# Mutating an antibody Fv against an antibiotic biosynthesis monooxygenase

Our target is an antibiotic biosynthesis monooxygenase from the Terrabacteria group.

Target sequence: MTTMFVRHKVNDYGQWKRAYDEVASVRKAKGVTAASVHRDAKDPNTIIITHQFQNLDAAMAFANSEDLKSAMMKAGVSGPPEFWFSEDIERTPY

Starting Fv, numbered sequentially along each chain: VH: QVQLQQPGAELVRPGASVKLSCKASGYGANLAVLNWFKQRPDQGLEWIGRIIMVISSTHYNQKFKDKAILTVDRSSSTAYMQLSSLTSEDSAVYYCTRLRYDDGANKILDYWGQGTSVTVSS VL: DVVMTQTPLSLPVSLGDQASISCRSSQTLVNSNGNTLLHWYLQKPGQSPKLLIYKVSNRESGVPDRFSGSGSGTDFTLKISRVEAEDLGVYFCSQSLQYPYTFGGGTKLEIK

This is the structural model for those sequences.
Amino acid sequence: MTTMFVRHKVNDYGQWKRAYDEVASVRKAKGVTAASVHRDAKDPNTIIITHQFQNLDAAMAFANSEDLKSAMMKAGVSGPPEFWFSEDIERTPY
Amino acid sequence: QVQLQQPGAELVRPGASVKLSCKASGYGANLAVLNWFKQRPDQGLEWIGRIIMVISSTHYNQKFKDKAILTVDRSSSTAYMQLSSLTSEDSAVYYCTRLRYDDGANKILDYWGQGTSVTVSS
Amino acid sequence: DVVMTQTPLSLPVSLGDQASISCRSSQTLVNSNGNTLLHWYLQKPGQSPKLLIYKVSNRESGVPDRFSGSGSGTDFTLKISRVEAEDLGVYFCSQSLQYPYTFGGGTKLEIK
């Protein structure tokens, strides 16, 4: 399993969140199996997102897709996004 | 929209090393997956390897594992291929090319740099 | 390694002729999603390869409709319905199913 982390700035959280929510079915169709959305504690217009995929190829295909590029532009992403790709090791609920 | 810039030519001595650059520019340049090819008229196009720029992850053709080293400078969005222990067999045009993911994970080499002509002469 | 075999090696034509180029792979090129990862490129003199056709029959954006691809299994064909001067160069088939990615030896389309 692969988790892709994305951090980027947005012009307006409400605008971004509406646009993000509108494309949930596209994320699922592109192989996203789970997602989380976080606002930076210091700058609430900096958003941190996680998307889970079966493998690295699926994550790279999504990250390089025209669908994601178009969605970020439409949602008002205002700076260059940063990406991290990781192998999932464990998840522990307490 | 990713563009790939390569220098036109390199003249090098036998036994030396050369470091070929491929500068990616445009939206998503650091997310690029770049593949390198060697082209000689008598041997066609040979895949050397690929690098995933954002994580510096490489995969090599076994034939080139002791000849080529792929690296990236993410701050300049530039990929490099270092060729070592050069001989006349290394005289070729070297291309970097972008991998496009079509309809999911279908991999297609859709855009090629202009190529660097390497001449190894004694 | 997947071996890609092209025929003919040289294809002399007159402008306006039909042209047909064959490519054979040493194995099927179908991935787990049912897509056939066979592609065609044109390399004009002094230029880098340019993608023409991807996944057997899909024309890349900006490629004229006189170019068509077909085939299945291990046998593939690129056709040019009416050759124009801008079509001259070396045509390659390629596979991206598995490493190492491999190309055919090329077919030179040239004027008689």

Every structure here is a prediction, and every effect on binding is computed from how a model scores the interface, with nothing measured.

## Light V30L + Y101W

We begin on the light chain, where Val30 in CDR-L1 becomes leucine and Tyr101 in CDR-L3 becomes tryptophan. Neither original residue has a steady contact with the target.

The candidate ranks level with the starting design, which remains the incumbent, our best so far. The larger side chains make no steady contact either, so the added bulk probably has nothing to reach.

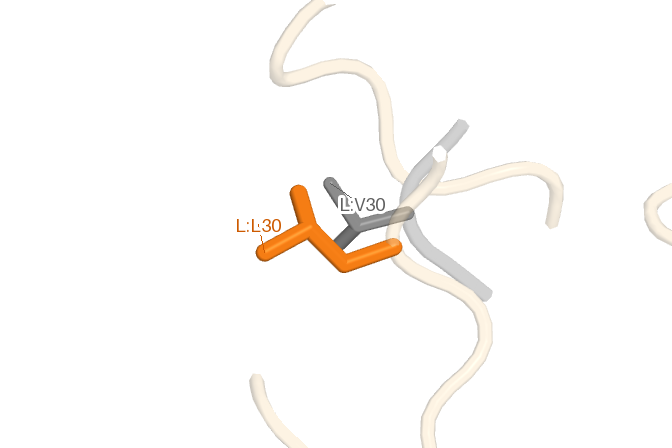
Light V30L, with the old side chain in gray and the new in orange; target residues, blue in these close-ups, are too distant to appear here. Throughout, dashed lines are the polar contacts of just the one model drawn; the text counts only contacts that most of the models share.

## Heavy Y27G

Now we move to CDR-H1, where heavy Tyr27 rests against Lys69 on a target helix. Glycine removes the side chain entirely.

By the score, little changes, and we keep the incumbent. Gly27 only grazes Lys69, which suggests that the ring's contact contributes little.

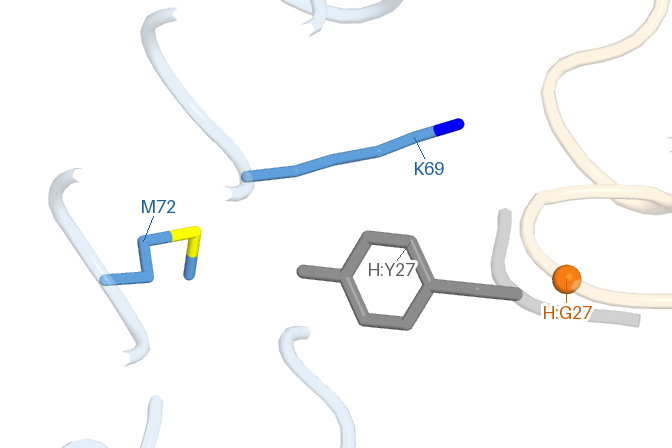
Heavy Y27G with target Lys69 and Met72.

## Heavy L31T

Further along that loop, heavy Leu31 lies against the target's helical Ala63 and its strand residues Phe83 and Phe85, while its backbone hydrogen-bonds to target Asn64. We try threonine.

This one ranks worse, and the model can no longer place the antibody with confidence. Threonine is shorter and more polar, so it probably cannot fill the hydrophobic space between helix and strand.

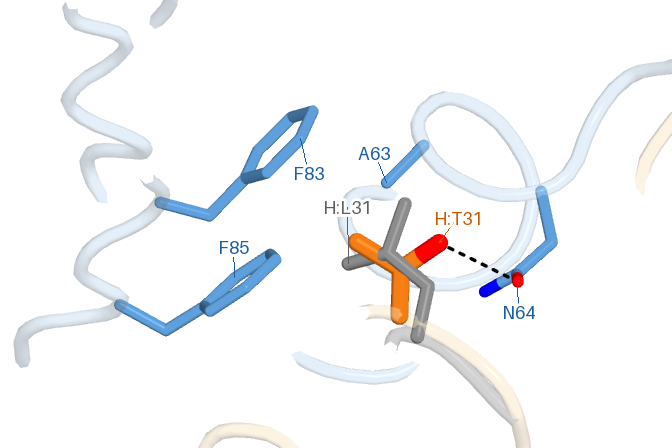
Heavy L31T with target Ala63, Asn64, Phe83 and Phe85.

## Heavy V54I + G104Y

Heavy Val54, in CDR-H2, touches target Phe83 and Phe85, and heavy Gly104, in CDR-H3, just brushes target Ala61. They become isoleucine and tyrosine.

The modelled interaction gets stronger, and both mutations go into a new incumbent. Ile54 sits against Phe85, while Tyr104 finds no steady partner. Next door, heavy Asp103 gains a salt bridge to target Lys30. Replacing a flexible glycine may reshape CDR-H3 to allow that pairing, or isoleucine may fit the strand better; we cannot separate the two.

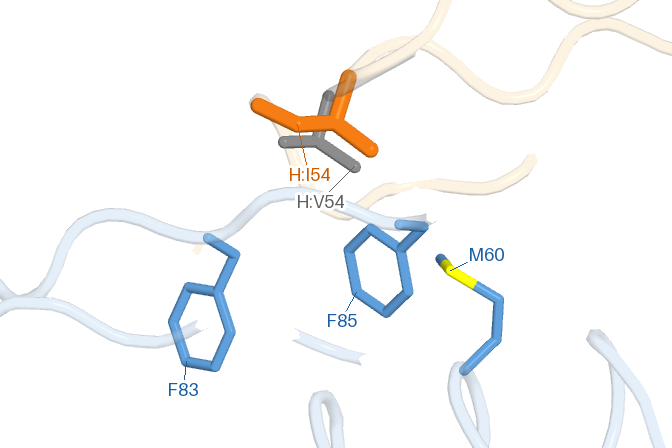
Heavy V54I with target Met60, Phe83 and Phe85.

## Heavy L31G + I55L

Here glycine replaces heavy Leu31, with its contacts to target Ala63, Asn64, Phe83 and Phe85. Leucine replaces heavy Ile55, which leans on Phe85 from CDR-H2.

The candidate is far inferior by the score, and its binding position is uncertain. Given the threonine result, I suspect position 31: glycine strips away a hydrophobic side chain, whereas I55L only rearranges one. The pair alone cannot prove that.

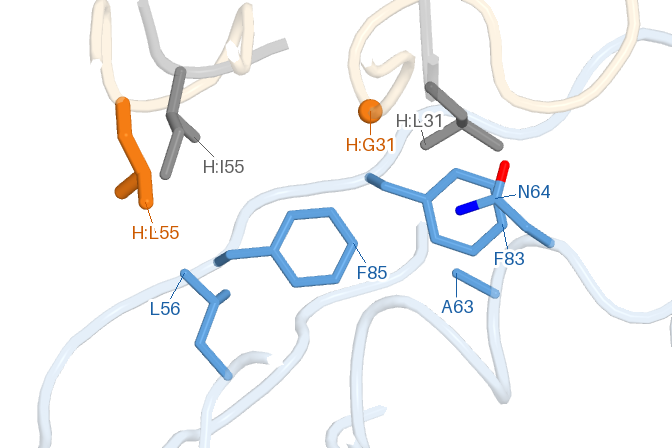
Heavy L31G + I55L with target Leu56, Ala63, Asn64, Phe83 and Phe85.

## Heavy I54G + A105V

Next, heavy Ile54, which contacts target Phe85, becomes glycine. Heavy Ala105, a CDR-H3 residue at the fringe of target Asp57 and Ala61, becomes valine.

The modelled interaction gets much weaker, with no reliable arrangement to inspect. Uncovering Phe85 is a plausible cause, although the branched valine could also disturb CDR-H3.

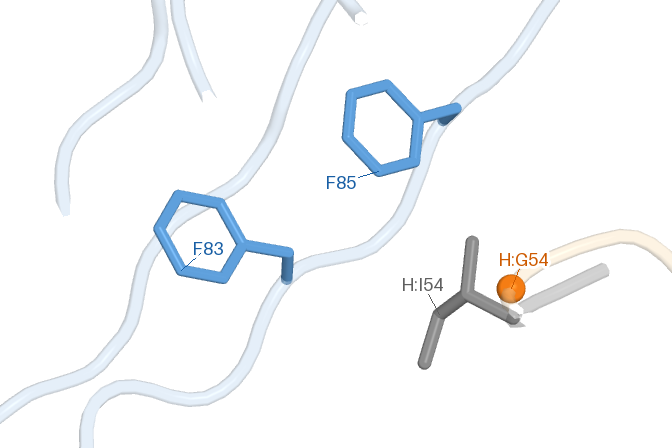
Heavy I54G with target Phe83 and Phe85.

## Heavy Y27S + I54T

This candidate puts small hydroxyl side chains in place of heavy Tyr27, beside target Lys69, and heavy Ile54, beside target Phe85.

It ranks worse than the incumbent. Ser27 forms a hydrogen bond to Lys69, but Thr54 hardly reaches Phe85. Since position 27 tolerates even glycine, the likelier cost is at 54, where a shorter, polar side chain is a poor partner for an aromatic ring. Notice that a new hydrogen bond does not guarantee a better design.

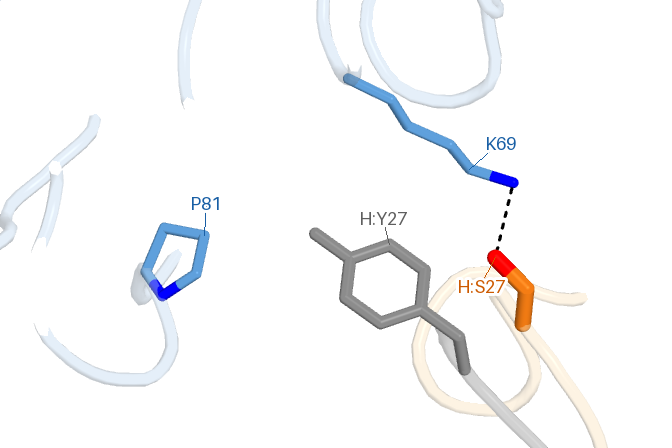
Heavy Y27S with target Lys69 and Pro81.

## Heavy I55L + Y101D

Heavy Ile55, on target Phe85, again becomes leucine. This time it comes with aspartate in place of heavy Tyr101, the CDR-H3 ring that lies over Met60 and Ala61 on a target helix.

By the score, this is far inferior, and the model settles on no trustworthy complex. Aspartate is the more drastic change: it offers a short, charged group to a nonpolar patch near the target's own Asp57. That is the likely trouble, though I55L is not tested separately.

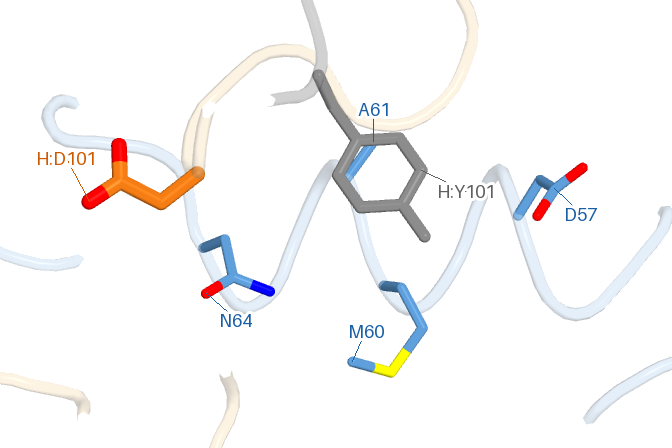
Heavy Y101D, laid onto the earlier design's pose, with target Asp57, Met60, Ala61 and Asn64.

## Heavy Y101F + A105L

Suppose heavy Tyr101, over target Met60 and Ala61, loses only its hydroxyl. We also enlarge heavy Ala105, which skims target Asp57 and Ala61, to leucine.

The predicted interaction gets weaker. Phe101 keeps Ala61 but loses Met60, and Leu105 makes no lasting contact. The hydroxyl may help seat the ring, or the leucine may shift the loop.

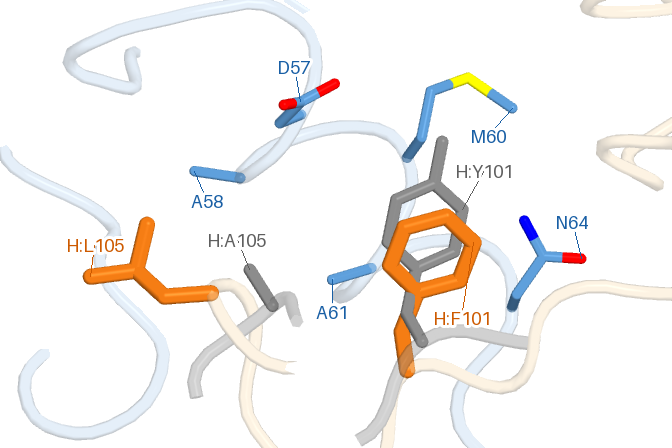
Heavy Y101F + A105L with target Asp57, Ala58, Met60, Ala61 and Asn64.

## Heavy I54V + Y101T

Now heavy Ile54, against target Phe85, returns to valine, and heavy Tyr101, against target Met60 and Ala61, becomes threonine.

We get a candidate that ranks far worse and cannot be positioned with confidence. Valine supported an interface in the starting design, so suspicion falls mainly on Thr101, which is probably too small to cover the helix as the ring does.

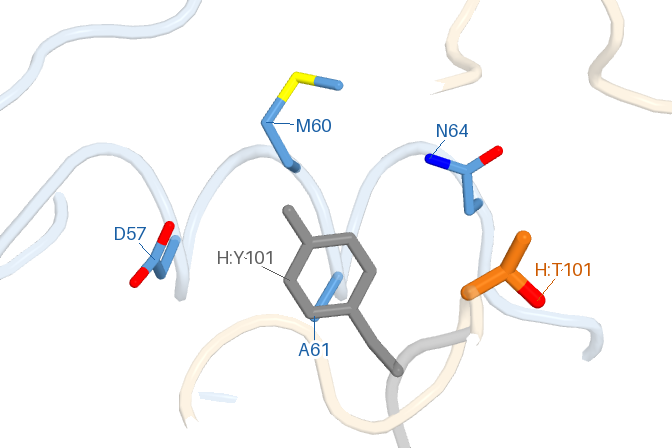
Heavy Y101T with target Asp57, Met60, Ala61 and Asn64.

## Heavy Y27L

We return to heavy Tyr27 and its contact with target Lys69, this time trying leucine.

The modelled interaction is about as strong as before, so tyrosine stays. Leu27 has no consistent contact with the target. Together with the glycine result, this suggests that the interface depends little on this side chain.

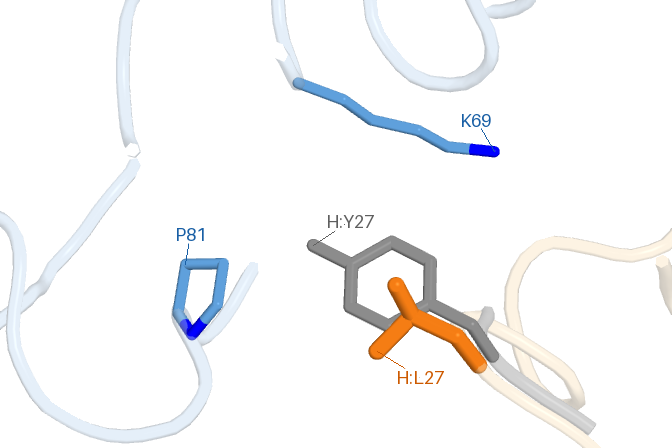
Heavy Y27L with target Lys69 and Pro81.

## Heavy Y101E

Here is a single mutation at heavy Tyr101: glutamate replaces the ring that covers target Met60 and Ala61.

It ranks far worse, leaving the geometry of the complex in doubt, and this time we can assign the loss to position 101. Glutamate reaches further than aspartate, but it presumably has the same difficulty, bringing a charge where a broad ring fits.

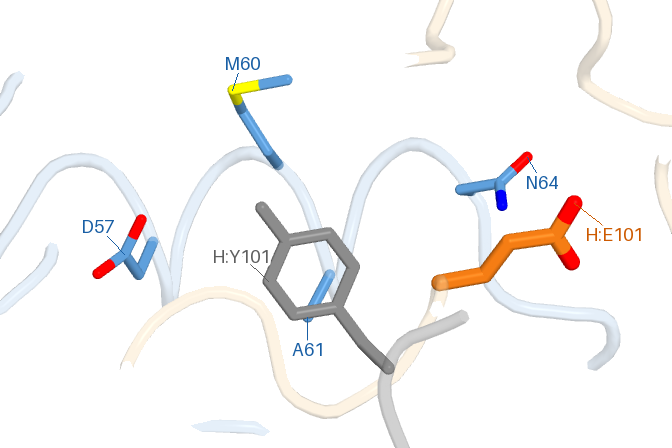
Heavy Y101E with target Asp57, Met60, Ala61 and Asn64.

## Heavy G28L

Heavy Gly28, in CDR-H1, has no side chain and no steady contact with the target. It becomes leucine.

The candidate is superior by the score and takes over as incumbent. Leu28 nestles against the target's Lys69 on a helix, Pro81 in a loop and Phe83 on a strand. It seems to fill unused space, where the lysine's hydrocarbon stem and the rings of proline and phenylalanine all suit a nonpolar partner.

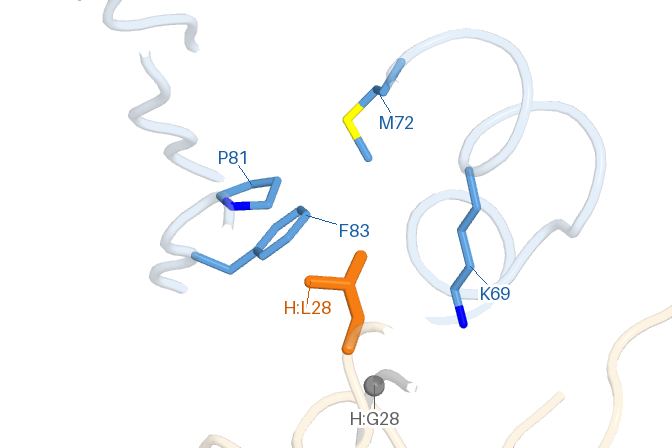
Heavy G28L with target Lys69, Met72, Pro81 and Phe83.

## Heavy N30F + I55L

Heavy Asn30, also in CDR-H1, lacks a steady target contact and becomes phenylalanine. Heavy Ile55, now touching target Leu56 and Phe85, becomes leucine.

This pair ranks better, and we carry both mutations forward. Phe30 meets target Phe83, while Leu55 keeps the partners isoleucine had. The new aromatic contact is an appealing explanation, but neither mutation is tested alone. We do learn that leucine is acceptable at 55, which supports blaming its companions in the earlier pairs.

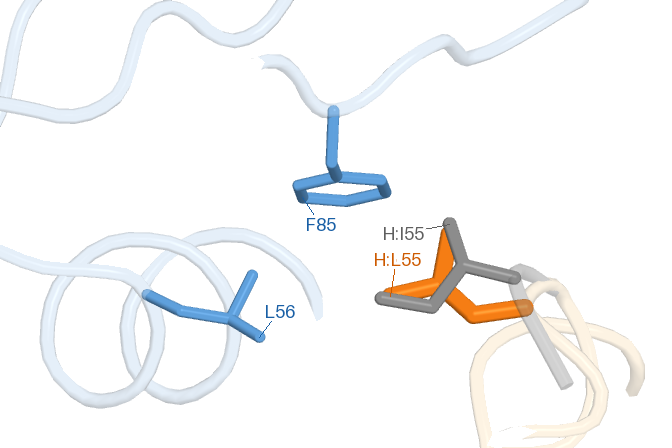
Heavy I55L with target Leu56 and Phe85.

## Heavy Y101M

Heavy Tyr101 still lies on target Met60 and Ala61. We replace it with methionine, which is hydrophobic and flexible.

The modelled interaction becomes much weaker. Met101 touches target Asn64 instead of Met60 and Ala61. Heavy Tyr104 now meets target Asp57 and Ala61, and heavy Asp103 loses its salt bridge to target Lys30. Hydrophobicity alone appears insufficient: tyrosine's shape may both cover the helix and keep CDR-H3 in position.

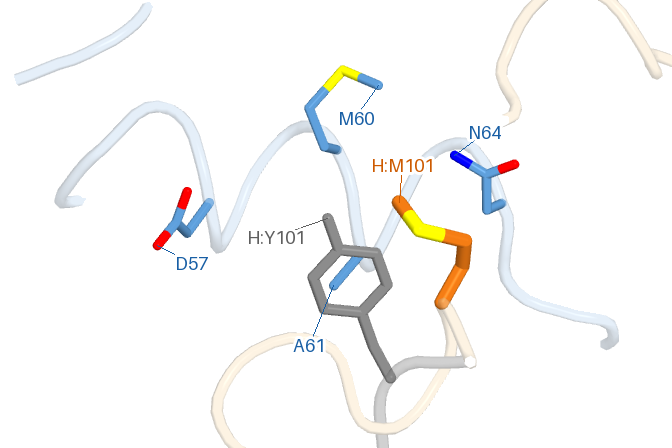
Heavy Y101M with target Asp57, Met60, Ala61 and Asn64.

## Heavy L31G + D103S

Glycine replaces heavy Leu31, which sits among target Ala63, Phe83 and Phe85 with its backbone hydrogen-bonded to Asn64. Serine replaces heavy Asp103, the salt-bridge partner of target Lys30.

The result is far inferior by the score, with no dependable model of the complex. The candidate gives up both a hydrophobic anchor and a charge pair. The loss fits the other results at position 31, but we cannot say how much the salt bridge accounts for.

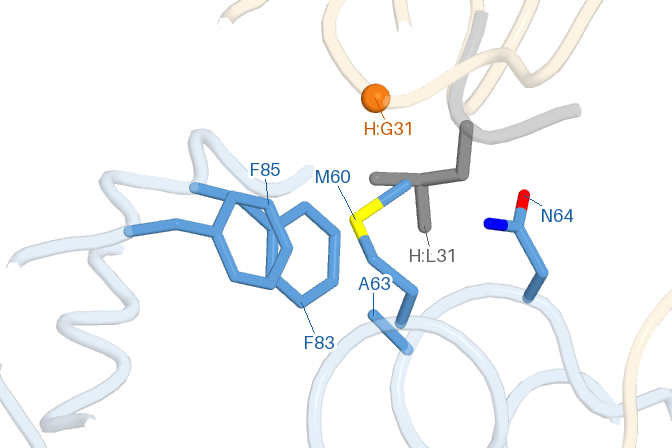
Heavy L31G with target Met60, Ala63, Asn64, Phe83 and Phe85.

## What this target wants from a binder

The best design overall is the incumbent established by N30F + I55L. It carries heavy G28L + N30F + V54I + I55L + G104Y, ranks far better than the start, and has a confidently predicted interface.

Final sequence: VH: QVQLQQPGAELVRPGASVKLSCKASGYLAFLAVLNWFKQRPDQGLEWIGRIIMILSSTHYNQKFKDKAILTVDRSSSTAYMQLSSLTSEDSAVYYCTRLRYDDYANKILDYWGQGTSVTVSS VL: DVVMTQTPLSLPVSLGDQASISCRSSQTLVNSNGNTLLHWYLQKPGQSPKLLIYKVSNRESGVPDRFSGSGSGTDFTLKISRVEAEDLGVYFCSQSLQYPYTFGGGTKLEIK

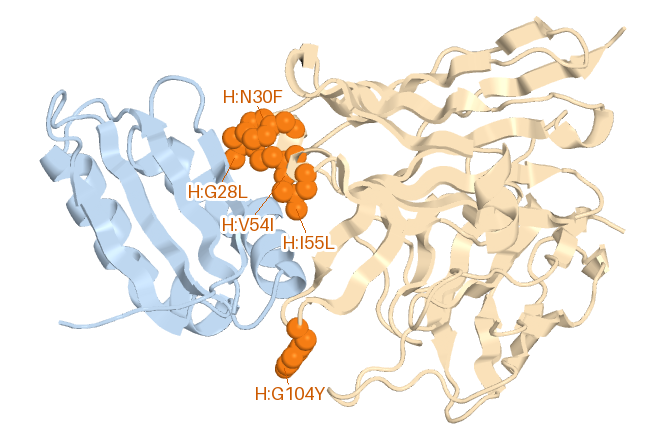
The final complex, with the target in pale blue, the binder in pale orange and side chains that differ from the start as orange spheres.

The predictions favor a largely hydrophobic surface supplied by the heavy chain and centred on target Phe83 and Phe85. From CDR-H1, Leu31 reaches both rings and Ala63, with a backbone hydrogen bond to Asn64. Leu28 fills the space by Lys69, Pro81 and Phe83, and Phe30 adds an aromatic contact with Phe83. From CDR-H2, aliphatic side chains suit the site: Ile52 on Met60, Ile54 on both phenylalanines, and Leu55 on Leu56 and Phe85.

In CDR-H3, the predictions favor tyrosine at 101, over target Met60 and Ala61. Charged residues have matching partners, heavy Asp103 with target Lys30 and heavy Lys107 with target Asp57, although neither bridge is tested alone. Heavy Tyr27 touches target Lys69 and Met73 in the final design, but was replaceable earlier, as were the two light-chain residues tried.

Going by the predictions, avoid small or polar residues at heavy 31 and 54, and avoid acidic, small or flexible replacements for heavy Tyr101. Extra bulk at heavy 105 appears only in candidates that rank worse, always beside another mutation. The clearest computed gain from a single mutation comes from adding a hydrophobic side chain where the target has a nonpolar surface waiting for it.